Client: The target is an archaeal Lrp/AsnC family transcriptional regulator: MDERDWKIIELLNRNARISNIEIAKNLGISEGTVRHRIQKMLNDGVIRNFTVSLGSGALTSIILVKVRTEDSSKVLLELRRRFDEIYELSGSYDFSVRIIAQKLDQVNKAADAIRSISGVKETDTLIRLV
My starting antibody Fv is: VH: EVQLVESGGGLVKPGGSLKLSCTASGFFIGYKNMSWVRQTPEKRLEWVAFISAYPNIQYYPDTVKGRFTISRDNAENTLYLQMSSLKSEDTAIYYCARVSNGGFAYWGLGTTLTVSS VL: DIQMTQSPSSLSASLGGRVTITCKASQDNTYFFAWYQHKPGKGPRLLIHYADVLPPGIPSRFSGSGSGRDYSFSISNLEPEDVATYYCLQDYTEWSFGAGTKLELK

Computed backbone of the complex, before any changes:
């Protein structure tokens, strides 16, 4: 990761639909160089996703997960098989699972399903209000 | 407008090798859990490989473990299944699938592998 | 290994009618249970996940129910496009599909 790679990321963070030509113009480098650097960042996992920021009204939730210490690796594996966006946490909870849903019922069902995984002690569902 | 397109199927002799490809559009493959599922001639569906979004962790059922390898190329938005030591029971239509909520939310059209003498 | 017993293996029903398909797991299940529709020349289509939740865009004439080992799937007001093979899926320690139910119209 060099200074040009970080500048490319900054431009994409402002507008993920920015063209490679426009990035190249901004940085004073060739379009081919921009395309190659973005391709490399995708392959290296530096850039994982191009996505949108959702406003209020979208059901974005975080399900916090507490596990028995001896089951932590097993539960993490079960969560990763089923959900895309999982974070390992420090503090009183061990994992978080981020879910975007159209209806609260989907969030509740996901929480119920997570609690059914052997080794899960408790969950706490946090719904984004704004 | 999620689309998954498999390719690379064909006829292979027992003991042979083949690599399947699946090109995705409408989403970025590197952020999604992905799988290969096959349909046997008896019309049974069988899961055969899984790769997580991050970190890239691979899982296989015992029936293919050690013989099949799932991988992806995020820049080409492509999923792969490398198959070796092929057996007649590996004859199937192979589907690429995106995994969500503990199941297979999107599927390709499939590509056919036939393992026969 | 978890085995799924799906019943019936085939059935025939009239337009506008109702059908029910069942799956029984060999072990108690988590809530990770799904139903799929499969037509020749296409990939399977997800109809139900979490045993009874319809993904966006799935008509409400499809429904699911069940818990533990016993799961049911129903189609009401049958339409010609419902001619397909239907599969259940359980995700416990690994993904396990039922053997399928072929639905035909009379």
């Amino acid at each position: 990761m060099d200074e040009r790679d970080w500048k490319i990321i900054e431009l994409l963070n402002r507008n993920a639909r920015i063209s490679n030509i426009e990035i190249a113009k901004n940085l004073g480098i060739s379009e081919g160089t921009v395309r190659h650097r973005i391709q490399k960042m995708l392959n290296d996992g530096v850039i994982r996703n191009f996505t949108v920021s959702l406003g209020s009204g979208a059901l974005t939730s975080i399900i916090l997960v507490k596990v028995r210490t001896e089951d932590s690796s097993k539960v993490l594996l079960e969560l990763r098989r089923r959900f895309d966006e999982i974070y390992e946490l420090s503090g009183s909870y061990d994992f978080s699972v981020r879910i975007i849903a159209q209806k609260l019922d989907q969030v509740n069902k996901a929480a119920d399903a997570i609690r059914s995984i052997s080794g899960v002690k408790e969950t706490d569902t946090l719904i984004r209000l704004v | 407008e999620v689309q998954l397109v498999e390719s690379g199927g064909g006829l292979v002799k027992p003991g042979g090798s083949l690599k399947l490809s699946c090109t995705a559009s409408g989403f970025f493959i590197g952020y999604k859990n992905m799988s290969w599922v096959r349909q046997t001639p008896e019309k049974r569906l069988e899961w055969v490989a899984f790769i997580s979004a991050y970190p890239n962790i691979q899982y296989y059922p015992d029936t293919v473990k050690g013989r099949f390898t799932i991988s992806r190329d995020n820049a080409e938005n492509t999923l792969y299944l490398q198959m070796s030591s092929l057996k007649s029971e590996d004859t199937a239509i192979y589907y690429c699938a995106r995994v969500s909520n503990g199941g297979f939310a999107y599927w390709g059209l499939g590509t056919t592998l036939t393992v026969s003498s | 290994d978890i085995q799924m017993t799906q019943s019936p293996s085939s059935l025939s029903a009239s337009l506008g009618g109702r059908v029910t398909i069942t799956c029984k797991a060999s072990q108690d299940n988590t809530y990770f249970f799904a139903w799929y529709q499969h037509k020749p020349g296409k990939g399977p289509r997800l109809l139900i996940h979490y045993a009874d939740v319809l993904p966006p865009g799935i008509p409400s004439r499809f429904s699911g129910s069940g818990s533990g080992r016993d799961y049911s799937f129903s189609i009401s007001n049958l339409e010609p496009e419902d001619v397909a093979t239907y599969y259940c899926l359980q995700d416990y320690t690994e993904w396990s599909f039922g053997a399928g139910t072929k639905l035909e119209l009379k």
Where does it sit?

Consultant: Every structure and outcome here is a computational prediction, with no assay behind it. Numbering is sequential along each chain; antibody residues carry VH or VL, and unlabelled ones are the target's.

Both chains converge on R80, R81, R82, F83 and D84, where a basic helix runs into a loop. VH also reaches the R48 to F50 loop, while VL covers the helix from D105 to S116.

Client: What happens with VH Y31I in CDR-H1 and VL Y50K in CDR-L2?

Consultant: This candidate is predicted to be neutral, so the baseline stays. VH I31 trades tyrosine's N49 contact and E85 hydrogen bond for packing against R48 and F50. VL K50 largely leaves K109, A110 and A113, and the pose shifts. Neither tyrosine seems essential.

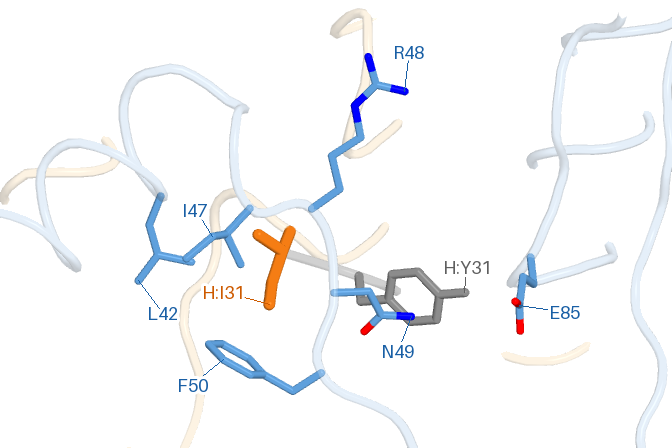
VH Y31I near R48, N49, F50 and E85, with the old side chain gray, the new orange and the target blue. Each close-up shows one of several predicted models, with close polar atoms joined by dashes; the description keeps to bonds found in a majority of the models.

Client: And VL T30S with VL Y31N, both in CDR-L1?

Consultant: That ranks far worse. The original residues lie against S116, D112 and A113, and the candidate has no reliable pose. Smaller side chains may cover this helix too thinly.

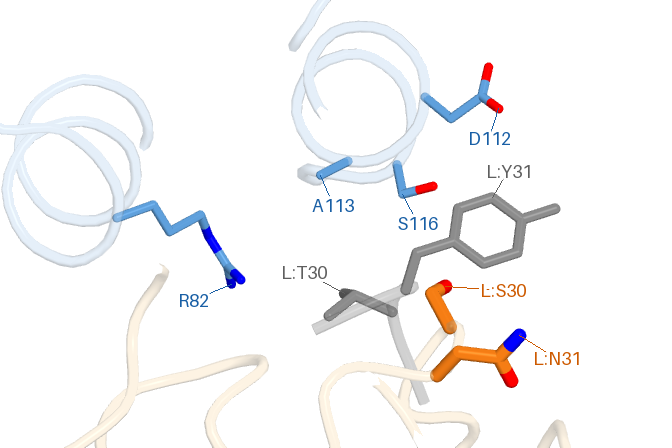
VL T30S and VL Y31N beside D112, A113 and S116.

Client: What about VH Y31L with VH N101F in CDR-H3?

Consultant: It ranks about the same. Leucine still touches N49 but cannot hydrogen-bond to E85, and VH F101 loses the backbone bond to R82. Both losses appear tolerable here.

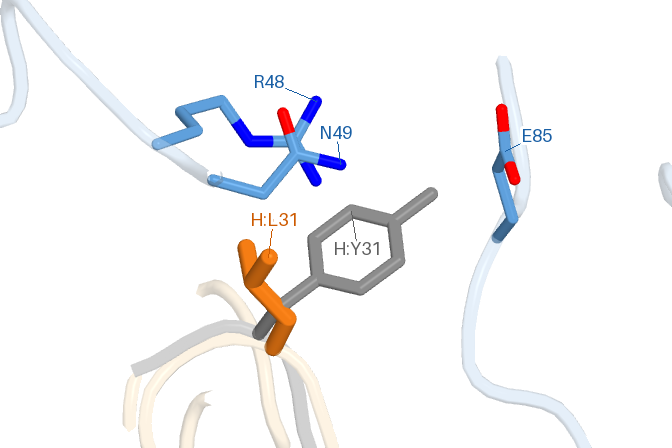
VH Y31L beside R48, N49 and E85.

Client: VH N33F in CDR-H1, with VL P56K in CDR-L2?

Consultant: This is far less likely to bind, by the model, and cannot be placed with confidence. VH N33 hydrogen-bonds to the backbone of R80 and F83, which a phenyl ring cannot do. Replacing VL P56, which rests on Q102, may also contribute.

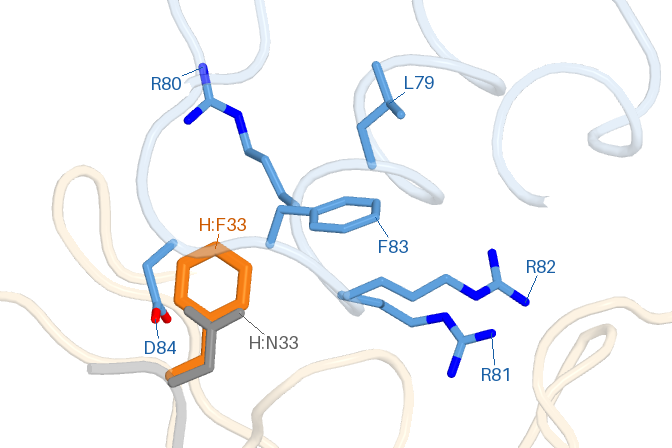
VH N33F laid onto the baseline pose, near R80, F83 and D84.

Client: VH F28I in CDR-H1 and VH Y54Q in CDR-H2?

Consultant: They are expected to make little difference. Isoleucine still meets F50 and glutamine still meets R48, so neither contact seems to need a ring.

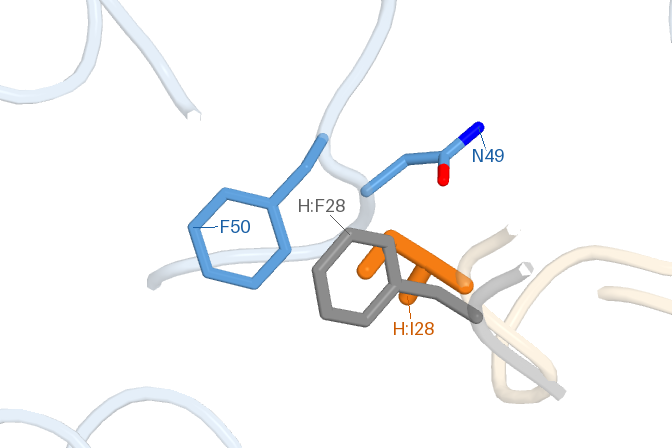
VH F28I beside N49 and F50.

Client: How does VL Y31R with VL F32G fare in CDR-L1?

Consultant: It is expected to be a much weaker binder, and no dependable pose emerges. VL F32 nestles among R82, F83, A113 and I117. Glycine would leave that largely nonpolar patch bare, though losing the neighbouring tyrosine may matter too.

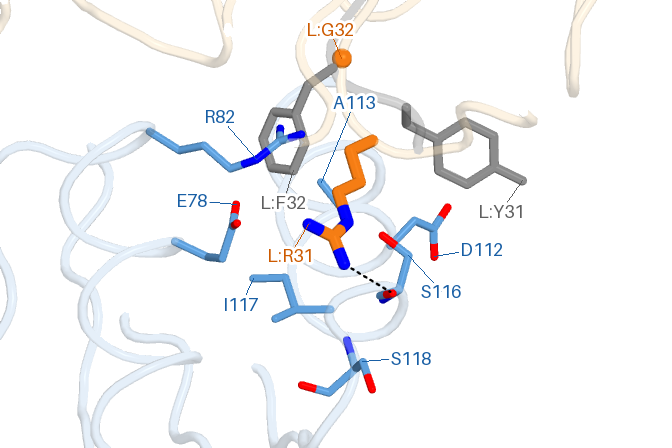
VL Y31R and VL F32G near R82, D112, A113 and I117.

Client: VH S52T in CDR-H2, plus VL Y50I?

Consultant: The pair is predicted to be neutral. Threonine gains packing against R80, while isoleucine gives up K109, A110 and A113. The effects may cancel, or both may be small.

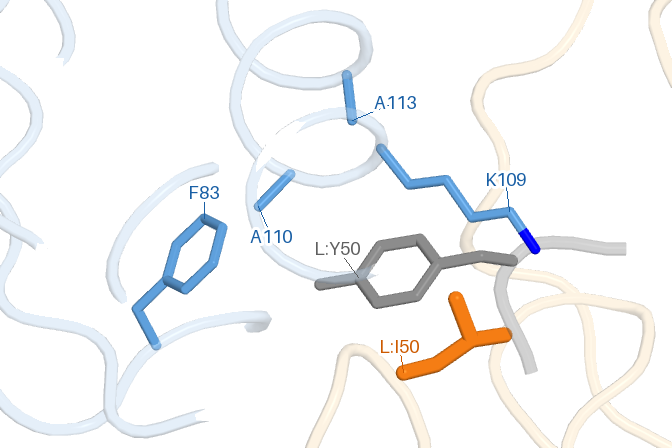
VL Y50I near K109, A110 and A113.

Client: What about VH F28D with VL V53L in CDR-L2?

Consultant: That ranks better and becomes the baseline. The longer leucine reaches D105 and Q106, where valine touches K109. VH D28 gives up F50 without finding a steady partner. Leucine's reach is a plausible cause, but the two mutations cannot be separated.

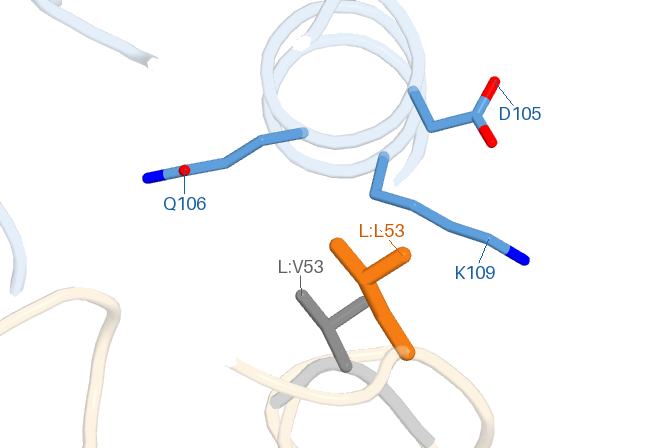
VL V53L beside D105, Q106 and K109.

Client: VL D91E and VL Y92F, in CDR-L3?

Consultant: They are expected to hurt badly. VL D91 forms salt bridges with R81 and R82; glutamate keeps the charge but loses the bridges, suggesting that length matters. VL F92 picks up S116 and I117 but drops the backbone bond to R81.

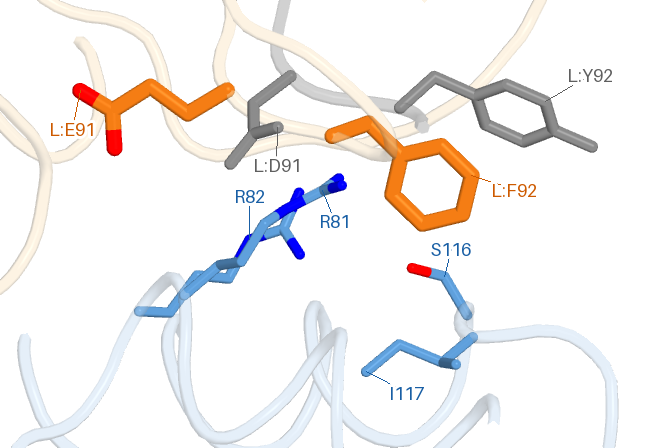
VL D91E and VL Y92F with R81, R82, S116 and I117.

Client: And VH N33D with VL D91A?

Consultant: That is predicted to be strongly deleterious. Alanine cannot pair with the arginines. VH D33 gains a salt bridge to R80 but loses asparagine's hydrogen bonds, and the pose moves. The new charge pair apparently cannot replace that network.

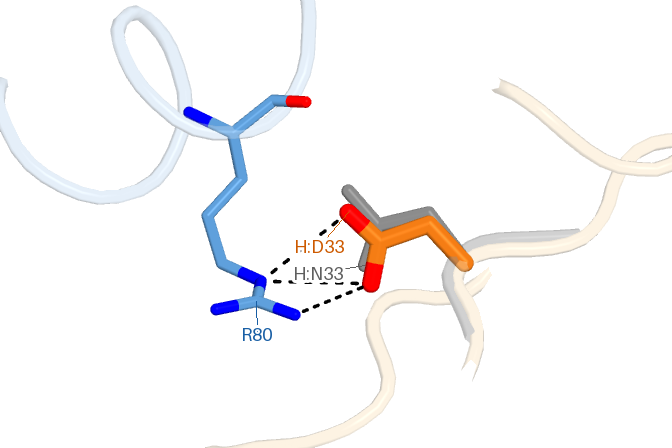
VH N33D near R80, with the old binder laid onto the new pose.

Client: VL T30Y together with VL D91Y?

Consultant: This ranks worse. VL Y30 adds contact with A113, but VL Y91 only grazes R81, and the shifted pose separates VH K32 from D84. Lost salt bridges are again a likely cost.

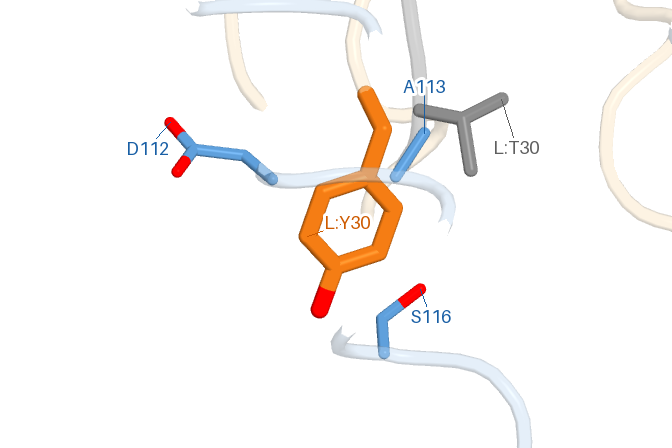
VL T30Y near A113 and S116, with the old binder laid onto the new pose.

Client: VH Y59S in CDR-H2, with VL Y50F?

Consultant: The candidate is expected to be a weaker binder. Phenylalanine keeps the contacts of VL Y50, whereas serine loses the packing against R81. That points toward VH Y59 without isolating it.

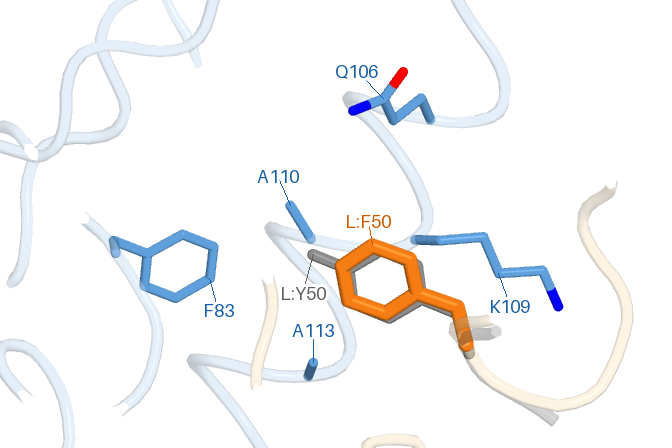
VL Y50F against K109, A110 and A113.

Client: VL Y31K, with VL W95Q in CDR-L3?

Consultant: It is less likely to bind, by the model. Lysine keeps A113 and adds a backbone bond to S116, but leaves D112. Glutamine scarcely reaches R81, which also loses its bridge to VL D91. The tryptophan may hold that arginine in place.

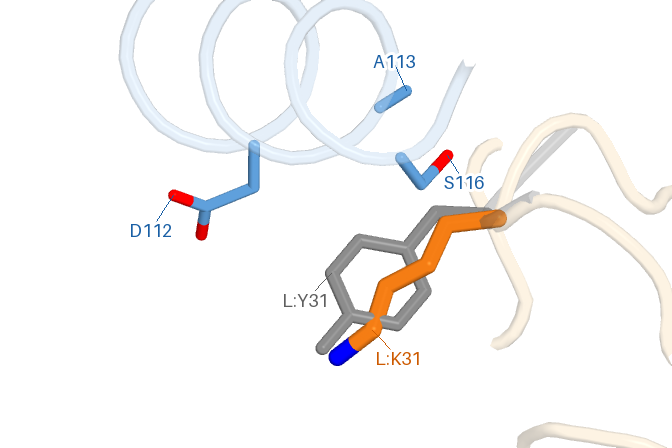
VL Y31K beside D112, A113 and S116.

Client: What about VL F32D and VL W95F?

Consultant: They rank far worse, with no trustworthy pose. Aspartate probably suits the nonpolar patch around F83 and I117 poorly, and a smaller ring may support R81 less well.

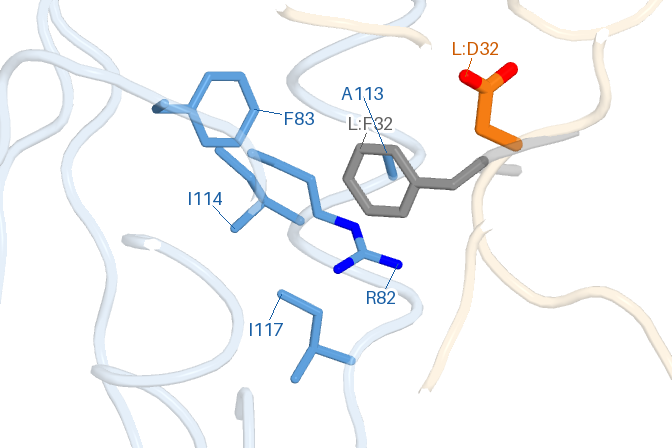
VL F32D near R82, F83, A113 and I117.

Client: VH Y31H with VH N101D?

Consultant: This pair is predicted to be beneficial, and both join the baseline. Histidine hydrogen-bonds to N49 and lies against E85. Aspartate keeps the backbone bond to R82 and adds a hydrogen bond to Q106. Either new polar contact could explain the gain.

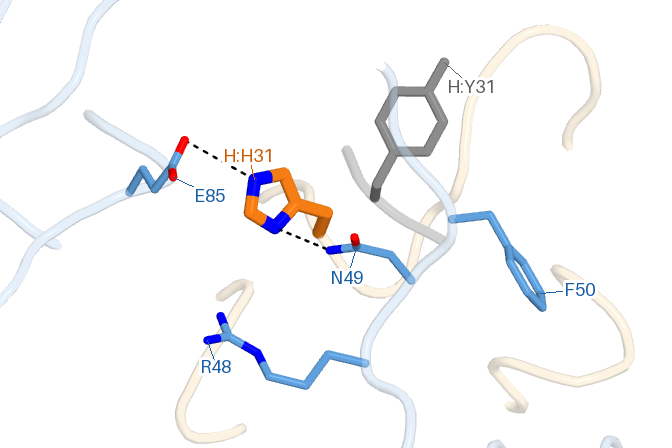
VH Y31H beside N49 and E85.

Client: And VH D28E with VH D101G?

Consultant: That is expected to hurt greatly. In this baseline VH D28 touches N49, which glutamate does not. Glycine retains the R82 bond but loses Q106 and may loosen the loop. These modest contact changes do not fully explain so large a drop.

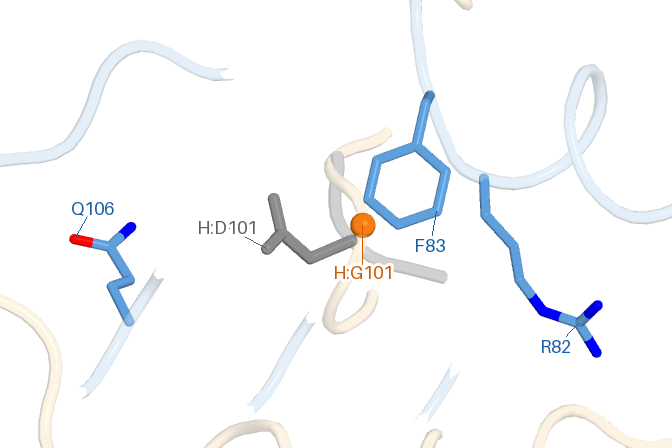
VH D101G near R82, F83 and Q106.

Client: VH Y54R with VL F32E?

Consultant: It ranks worse. The new arginine brings a like charge close to R48, while glutamate abandons the patch that VL F32 fills. Both plausibly contribute.

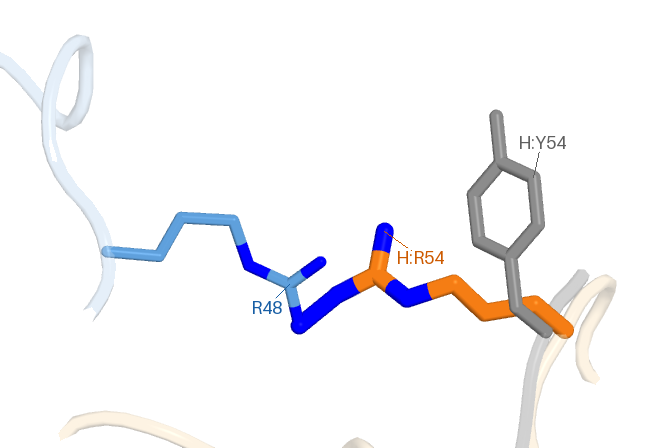
VH Y54R beside R48.

Client: Which design comes out best overall?

Consultant: The one carrying VH F28D, VH Y31H, VH N101D and VL V53L: VH: EVQLVESGGGLVKPGGSLKLSCTASGFDIGHKNMSWVRQTPEKRLEWVAFISAYPNIQYYPDTVKGRFTISRDNAENTLYLQMSSLKSEDTAIYYCARVSDGGFAYWGLGTTLTVSS VL: DIQMTQSPSSLSASLGGRVTITCKASQDNTYFFAWYQHKPGKGPRLLIHYADLLPPGIPSRFSGSGSGRDYSFSISNLEPEDVATYYCLQDYTEWSFGAGTKLELK
It ranks far better than the start, and its predicted interface is moderately confident.

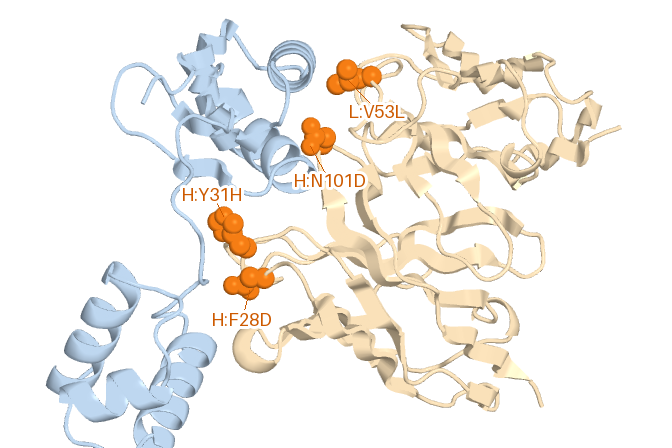
The final complex, with the target pale blue, the binder pale orange and the mutated side chains as orange spheres.

Client: So what does this target want from a binder?

Consultant: The predictions favor a close fit around R80 to D84: a short acid at VL 91 for the arginines, asparagine at VH 33 for the backbone, and aromatic rings at VH 59 and VL 95 against R81. They also favor aromatics at VL 31 and VL 32 around A113.

Further out, they favor leucine at VL 53 and aspartate at VH 101 toward Q106, with aspartate at VH 28 and histidine at VH 31 toward N49. VL 50 appears tolerant. Because the mutations come in pairs, each preference is an inference.

They disfavor lengthening or removing the VL 91 acid, putting glycine or an acid at VL 32, placing positive charge beside R48, and trading the central hydrogen bonds for an isolated salt bridge.